# Designing a minibinder against hydrogenase maturation protease

Target, the hydrogenase maturation protease from Pseudomonadota: MTTMRHIICFGNPLHGDDGFGTAVYQRLAELPLPDNLRLFDAGTAGLAALTLFQGCDEVCIVDACQSGGEAGRLSRLLPETVMAEVTPAGHGVGVGYLLQALAALPEPMPQIQIIAAEADAVGVFRPGLSAAVAKAVDEAVALLSPYFFCDAA

Starting binder: SNEKVYRLVRLFKKVNESAGNPEKLKEALEEFKEVFKEVAKEFKDDPKIQKLLKLLSDSLKEFLKEVANQ

Predicted complex (target, then binder):
């Protein structure tokens, strides 16, 4: 029995380190996709991305997060912690809102992993990643690239 | 039926994809609202589906504010 996985990358490449997920997507898209893996660039789709969680056993979400004081730090976040996050920004595109909506769908949720890089706010309205977050892209690709190999039979 | 719930989710995606075309946005929004009402009635006693409807509605309101503020 083969585990079906989706990798879903969120981000906005026009806004500095908010482009982290897009950069990870671009690197991974150069690799051949095995039959059990799908890779998506969800951009800033918000709840429109709900369809990407269908038809799989596991989802890895790749996104930037607010800095906790160490830009470029790559972390695994707990889905329940992210779901509890409330953003008063009013954009409706946060991963927390997406996970709340996913939990309300009739199907059981896939297993969710969240890989996040802390964003550096310097040069917020300029394309391009900070050096710290650019390094985090390399680390995320290294972490995720093993999924692109077939499981041993 | 659960089919209508997933149709509603796909229509929400269509609404979001139609932001740049007022005629397509109007058509997608009318269809979304119709199916939204059907789901709301069919699942009136289902608290999970009612929560989903609220999340979609709130997100739609924010989306329409952004379109109007262009």

All structures and binding effects described here are computed predictions, not measurements.

## I49M/L52W/E62H/E66N

In the binder's third helix, Ile49 rests on target Pro106, and Leu52 on target Ala101 and Leu105. Binder Glu62 and Glu66 only graze target Gly90. Assessed for binding, this mutant is predicted to be far weaker than the starting design, which remains the running best. No reliable bound arrangement emerges. Tryptophan may be too large for the leucine's space, but its effect cannot be separated from the others.

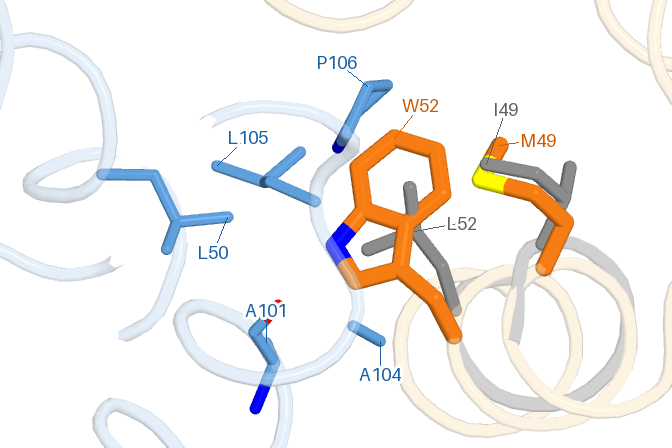
L52W and I49M are overlaid on the earlier pose near target Ala101, Leu105 and Pro106, with old side chains gray, new ones orange and target residues blue. The close-ups each come from a single predicted structure, whose polar contacts are dashed; the text counts only contacts that most of the models share.

## K48F

Consider K48F, which replaces a third-helix lysine lying against target Ala104. It greatly hurts predicted binding. Phenylalanine still touches Ala104, so the contacts do not explain the loss. A rigid ring may suit this spot less than a flexible, charged chain.

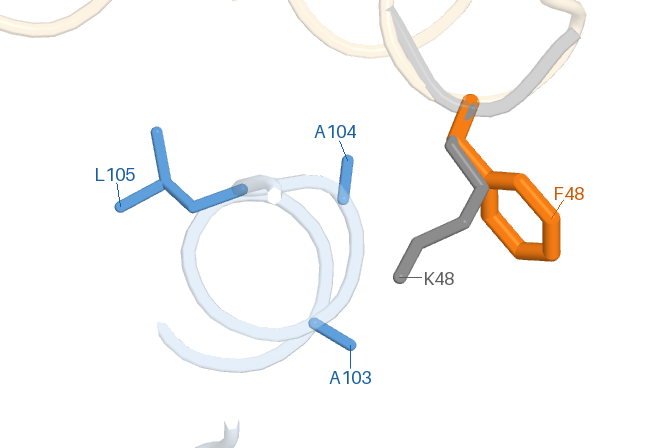
K48F is shown beside target Ala103, Ala104 and Leu105.

## N16H/K51L/F63L

Binder Asn16, in the first helix, touches target Ala48, while Lys51 and Phe63 in the third make no lasting target contact. With these replacements, predicted association is favored over the starting design, and the mutant becomes the running best. His16 reaches target Ala45 as well as Ala48. Its ring may cover these small side chains better, although the other replacements, still off the interface, could contribute.

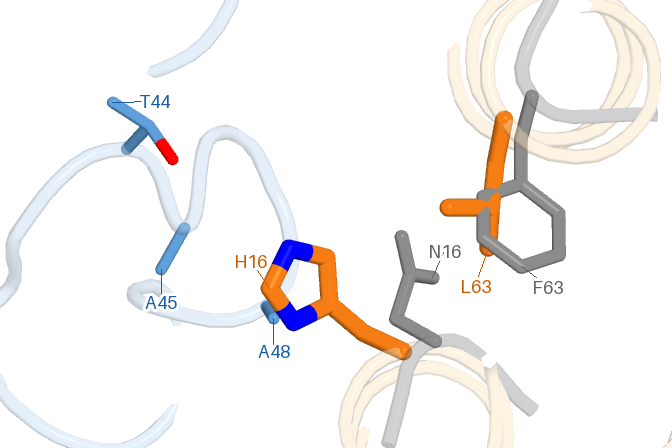
N16H and F63L appear with target Thr44, Ala45 and Ala48.

## K48R/L56G/S59N

Along the binder's third helix, Lys48 meets target Ala104, and Leu56 and Ser59 both meet target Leu47. The replacements render the binder far less sticky in the prediction, and it finds no dependable placement. Glycine removes a hydrophobic side chain and tends to destabilize helices, making L56G a plausible but unproven cause.

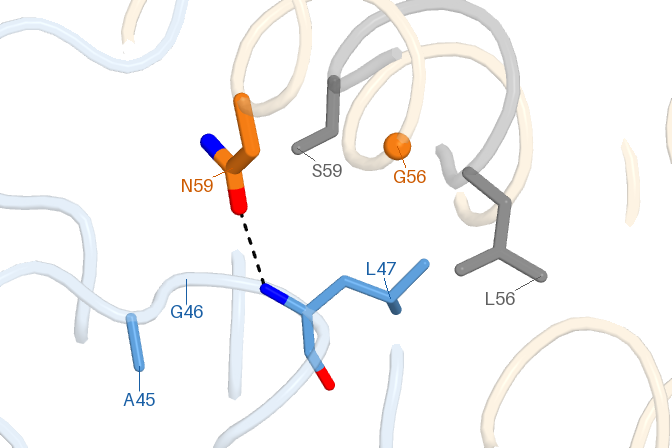
S59N and L56G are drawn with target Ala45, Gly46 and Leu47.

## Y6F/V9M/K13F/H16F

These replacements lie in the binder's first helix. Tyr6 lies along target Leu105, Pro106 and Glu107, hydrogen bonding to the Glu107 backbone. Val9 touches target Leu50, Lys13 target Thr51, and His16 target Ala45 and Ala48. The mutant is computed to bind far less strongly than the running best.

Phe6, lacking a hydroxyl, loses the hydrogen bond and also leaves Leu105, to which Met9 shifts. Phe13 adds Leu50, and Phe16 keeps only Ala48. Elsewhere, binder Leu51 takes over target Gln100 from Leu55, while binder Phe12 and Leu56 lose target Ala48 and Leu47, respectively. Such scattered changes suggest that the added bulk disturbs how both helices sit.

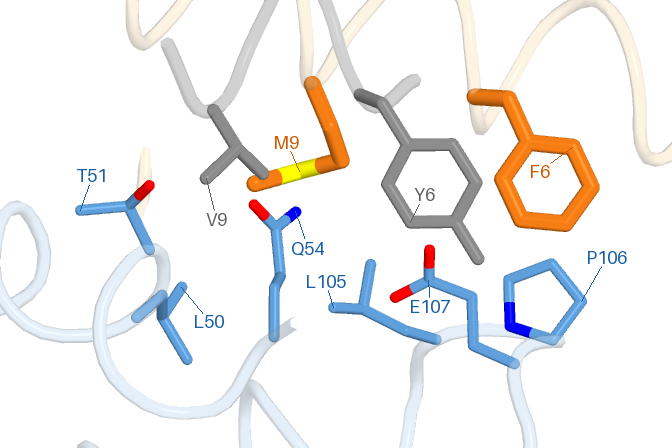
Y6F and V9M are shown with target Leu50, Leu105, Pro106 and Glu107.

## R10Y/F12V/K13Y/S59L

Binder Arg10 brushes target Thr51, on which binder Lys13 rests. Binder Phe12 covers target Leu47 and Ala48, and Ser59 meets the same leucine from the third helix. Taken together, the replacements badly hurt predicted binding, leaving no trustworthy complex to inspect. Shrinking one partner of Leu47 while enlarging another may spoil the fit around it.

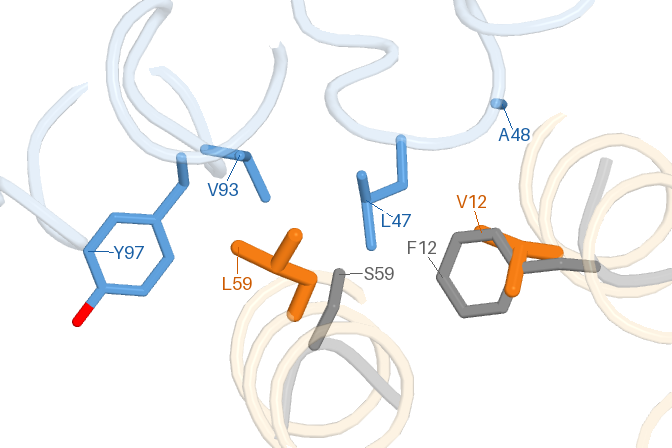
S59L and F12V appear with target Leu47, Ala48, Val93 and Tyr97.

## E38K/K48R/L55I

Binder Glu38, in the second helix, has no stable target partner. Binder Lys48 touches target Ala104, and Leu55 in the third helix sits against target Tyr97, Gln100 and Ala101. For this mutant, modelled association is strongly disfavored relative to the running best.

Arg48 hydrogen bonds to the backbone of target Ala103 and Leu105, and binder Asp58 to target Tyr97. Ile55 adds target Leu47, which binder Leu56 loses. The contacts do not readily explain so large a drop. New hydrogen bonds need not help, since polar groups must give up water to form them.

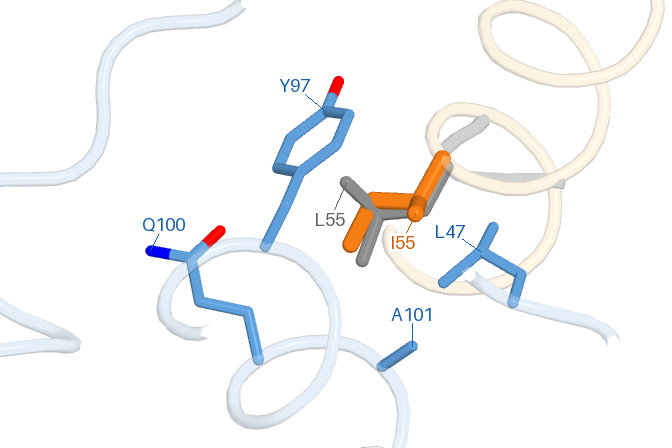
L55I is shown among target Leu47, Tyr97, Gln100 and Ala101.

## Y6R/F12Y/K48V

Binder Tyr6 lines the target loop from Leu105 to Glu107, Phe12 covers target Leu47 and Ala48, and Lys48 meets target Ala104. These replacements are predicted to make the binder much less sticky. Arg6 forms a salt bridge with Glu107 and a hydrogen bond to the Pro106 backbone, but gives up the packing against Leu105 and Pro106. Tyr12 and Val48 keep their predecessors' partners. Charge pairing may be a poor substitute for the ring's fit, though any of the replacements could be responsible.

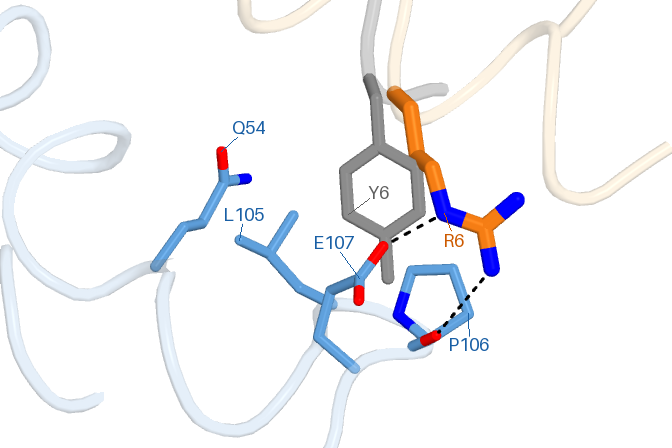
Y6R is drawn beside target Gln54, Leu105, Pro106 and Glu107.

## E30K

Glu30, in the binder's second helix, makes no persistent target contact. The mutant is expected to bind about as strongly as the running best and is not kept. Lys30 also stays off the target, which probably explains why reversing the charge matters little.

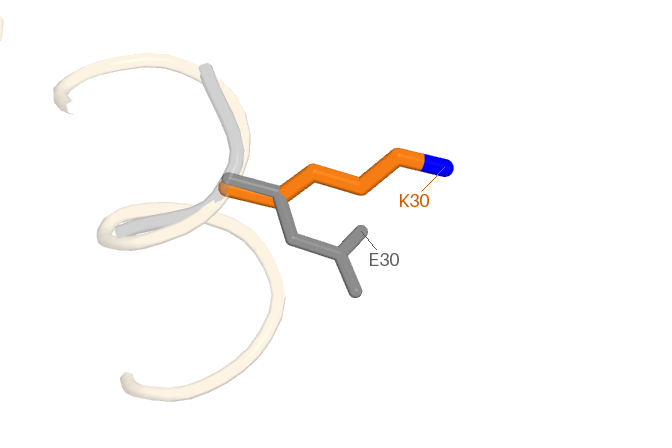
E30K is shown with no target residue near enough to draw.

## H16V

Now take H16V, at the binder histidine spanning target Ala45 and Ala48. It leaves predicted binding about the same, so histidine stays. Val16 touches only Ala48, and binder Leu55 gains a backbone hydrogen bond to target Tyr97. The Ala45 contact therefore seems dispensable, unless the new bond offsets its loss.

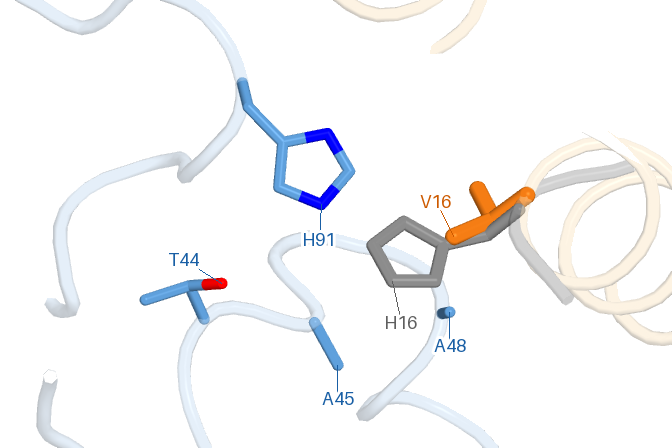
H16V appears with target Thr44, Ala45, Ala48 and His91.

## E27K

Binder Glu27 is another second-helix residue without a regular target partner. With E27K, computed association is on par with the running best, which is retained. Lys27 finds no partner either, again suggesting little sensitivity to charge on this part of the binder.

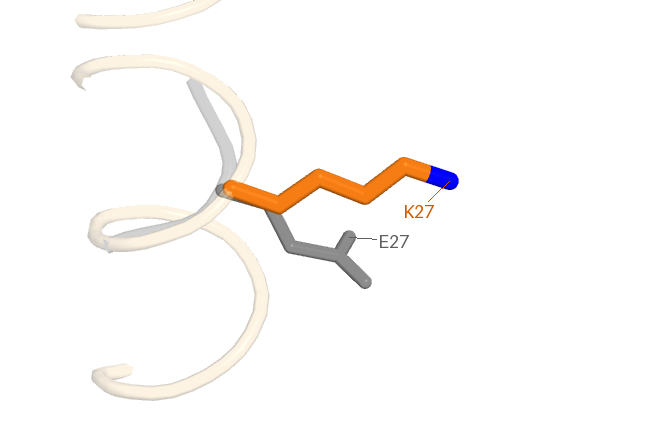
E27K is shown without target residues, as none lies close by.

## Y6H/V9L/K13A/L52V

Binder Tyr6 holds the target's Leu105 to Glu107 loop, while Val9 and Lys13 touch target Leu50 and Thr51, respectively. Binder Leu52 contacts target Ala101 and Leu105. The replacements leave the modelled binder less sticky than the running best.

His6 touches and hydrogen bonds to Glu107 alone. Leu9 adds Leu105, Ala13 merely skims target Ala48, and Val52 trades Ala101 for target Ala104. The smaller side chains probably surrender more packing than Leu9 restores.

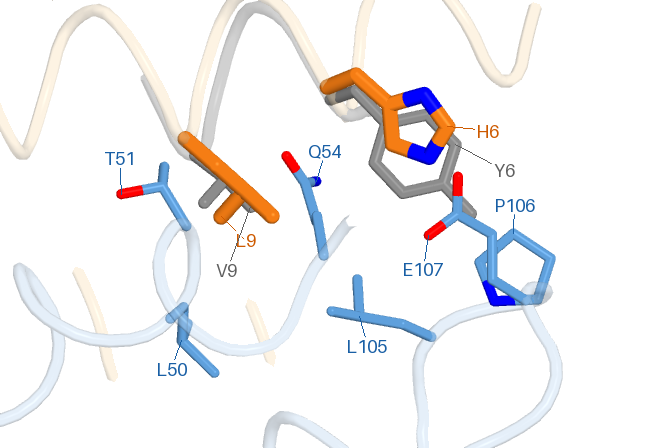
Y6H and V9L are drawn with target Leu50, Leu105, Pro106 and Glu107.

## L55M

Binder Leu55 sits against Tyr97, Gln100 and Ala101 on a target helix. The mutant is predicted to bind more strongly than the running best and takes its place. Met55 keeps these partners and adds a backbone hydrogen bond to Tyr97, while binder Leu52 loses target Leu105. Here the gain belongs to a single replacement. A similar bond appears with H16V without net benefit, so the likelier reason is that flexible, unbranched methionine fits this surface better.

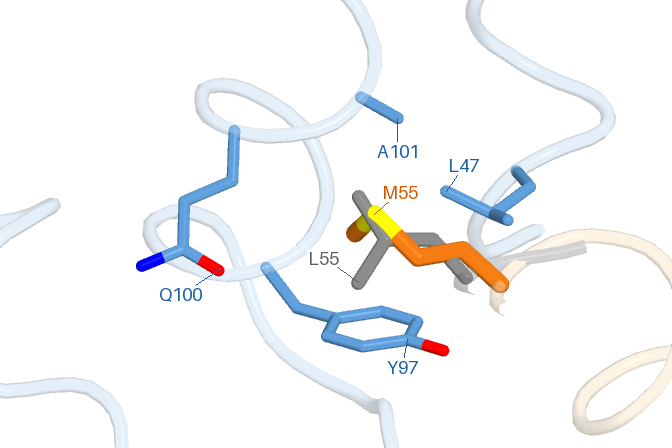
L55M is shown among target Leu47, Tyr97, Gln100 and Ala101.

## V9K/K48Q/M55F

Turn to binder Val9 on target Leu50, Lys48 on target Ala104, and Met55 on target Tyr97, Gln100 and Ala101. Replacing them severely hurts predicted binding, and no convincing docked arrangement remains. Lys9 would bring a charge against a leucine, and Phe55 may be too rigid for its site, but neither is tested alone.

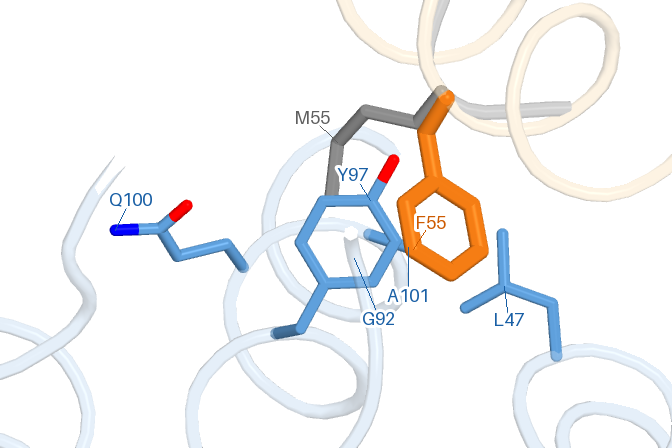
M55F is overlaid on the earlier pose near target Leu47, Tyr97, Gln100 and Ala101.

## N2W/K13N/H16G/M55F

In the binder's first helix, Asn2 touches target Pro106, Lys13 target Thr51, and His16 target Ala45 and Ala48. Binder Met55 rests on the target helix bearing Tyr97. For this mutant, predicted association is heavily disfavored relative to the running best, and its position on the target is uncertain. The recurrence of M55F casts suspicion on that ring, although Gly16 could also loosen the first helix.

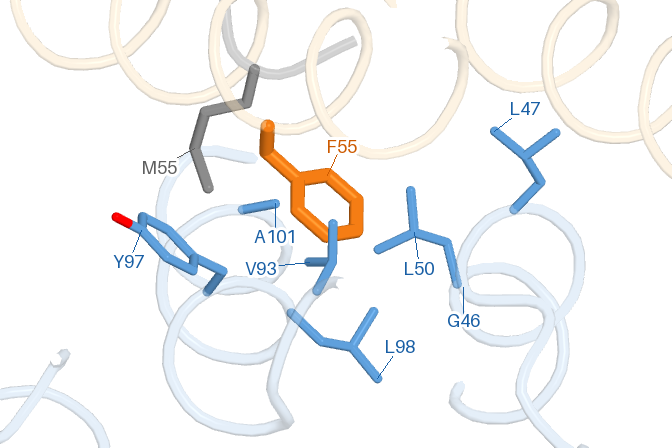
M55F appears with target Leu47, Leu50, Tyr97 and Ala101.

## R7I/E17D/L29V/E62I

Binder Arg7 and Glu17 lie in the first helix, Leu29 in the second and Glu62 in the third, none in sustained contact with the target. The replacements render the binder stickier in the prediction and are carried forward. The new residues make no lasting contact either, so the interface does not explain the gain. An indirect effect on the helical bundle is possible.

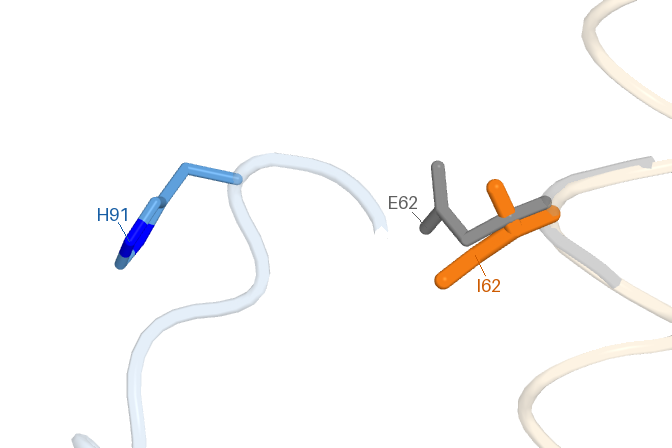
E62I is shown with target His91.

## The resulting design and what the target wants

The overall best carries R7I/N16H/E17D/L29V/K51L/L55M/E62I/F63L. It is predicted to bind far better than the starting design, with a confidently modelled interface.

Final binder: SNEKVYILVRLFKKVHDSAGNPEKLKEAVEEFKEVFKEVAKEFKDDPKIQLLLKMLSDSLKILLKEVANQ

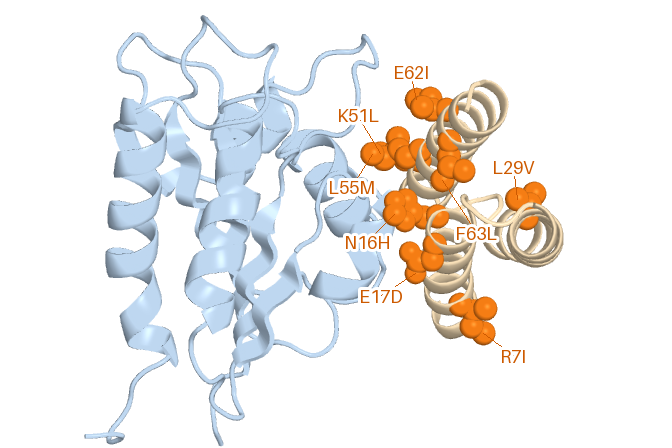
The whole final complex shows the target in pale blue and the binder in pale orange, with side chains that differ from the start as orange spheres.

The predictions favor a largely hydrophobic face built from the binder's first and third helices. On the first, Asn2 and Val5 meet target Pro106. Tyr6 packs against target Gln54 and the Leu105 to Glu107 loop and hydrogen bonds to its backbone, a role suited to a ring with a hydroxyl. Small, nonpolar Val9 fits target Leu50, aromatic Phe12 covers target Leu47 and Ala48, and the long chain of Lys13 reaches target Thr51. Position 16 accepts histidine or valine.

On the third helix, they favor lysine over phenylalanine at 48, beside target Ala104, and methionine over leucine at 55, against target Tyr97, Gln100 and Ala101. These are the clearest preferences, since each is tested alone. Aliphatic Ile49 meets target Pro106, Leu52 touches target Ala101 and once again Leu105, and Leu56 and small Ser59 share target Leu47.

Less certainly, because the replacements come in groups, the predictions argue against large rings at binder positions 52 and 55, charge at 9, glycine in the contacting helices, and giving up Tyr6. They favor preserving the close fit of these helices over simply adding bulk or hydrogen bonds.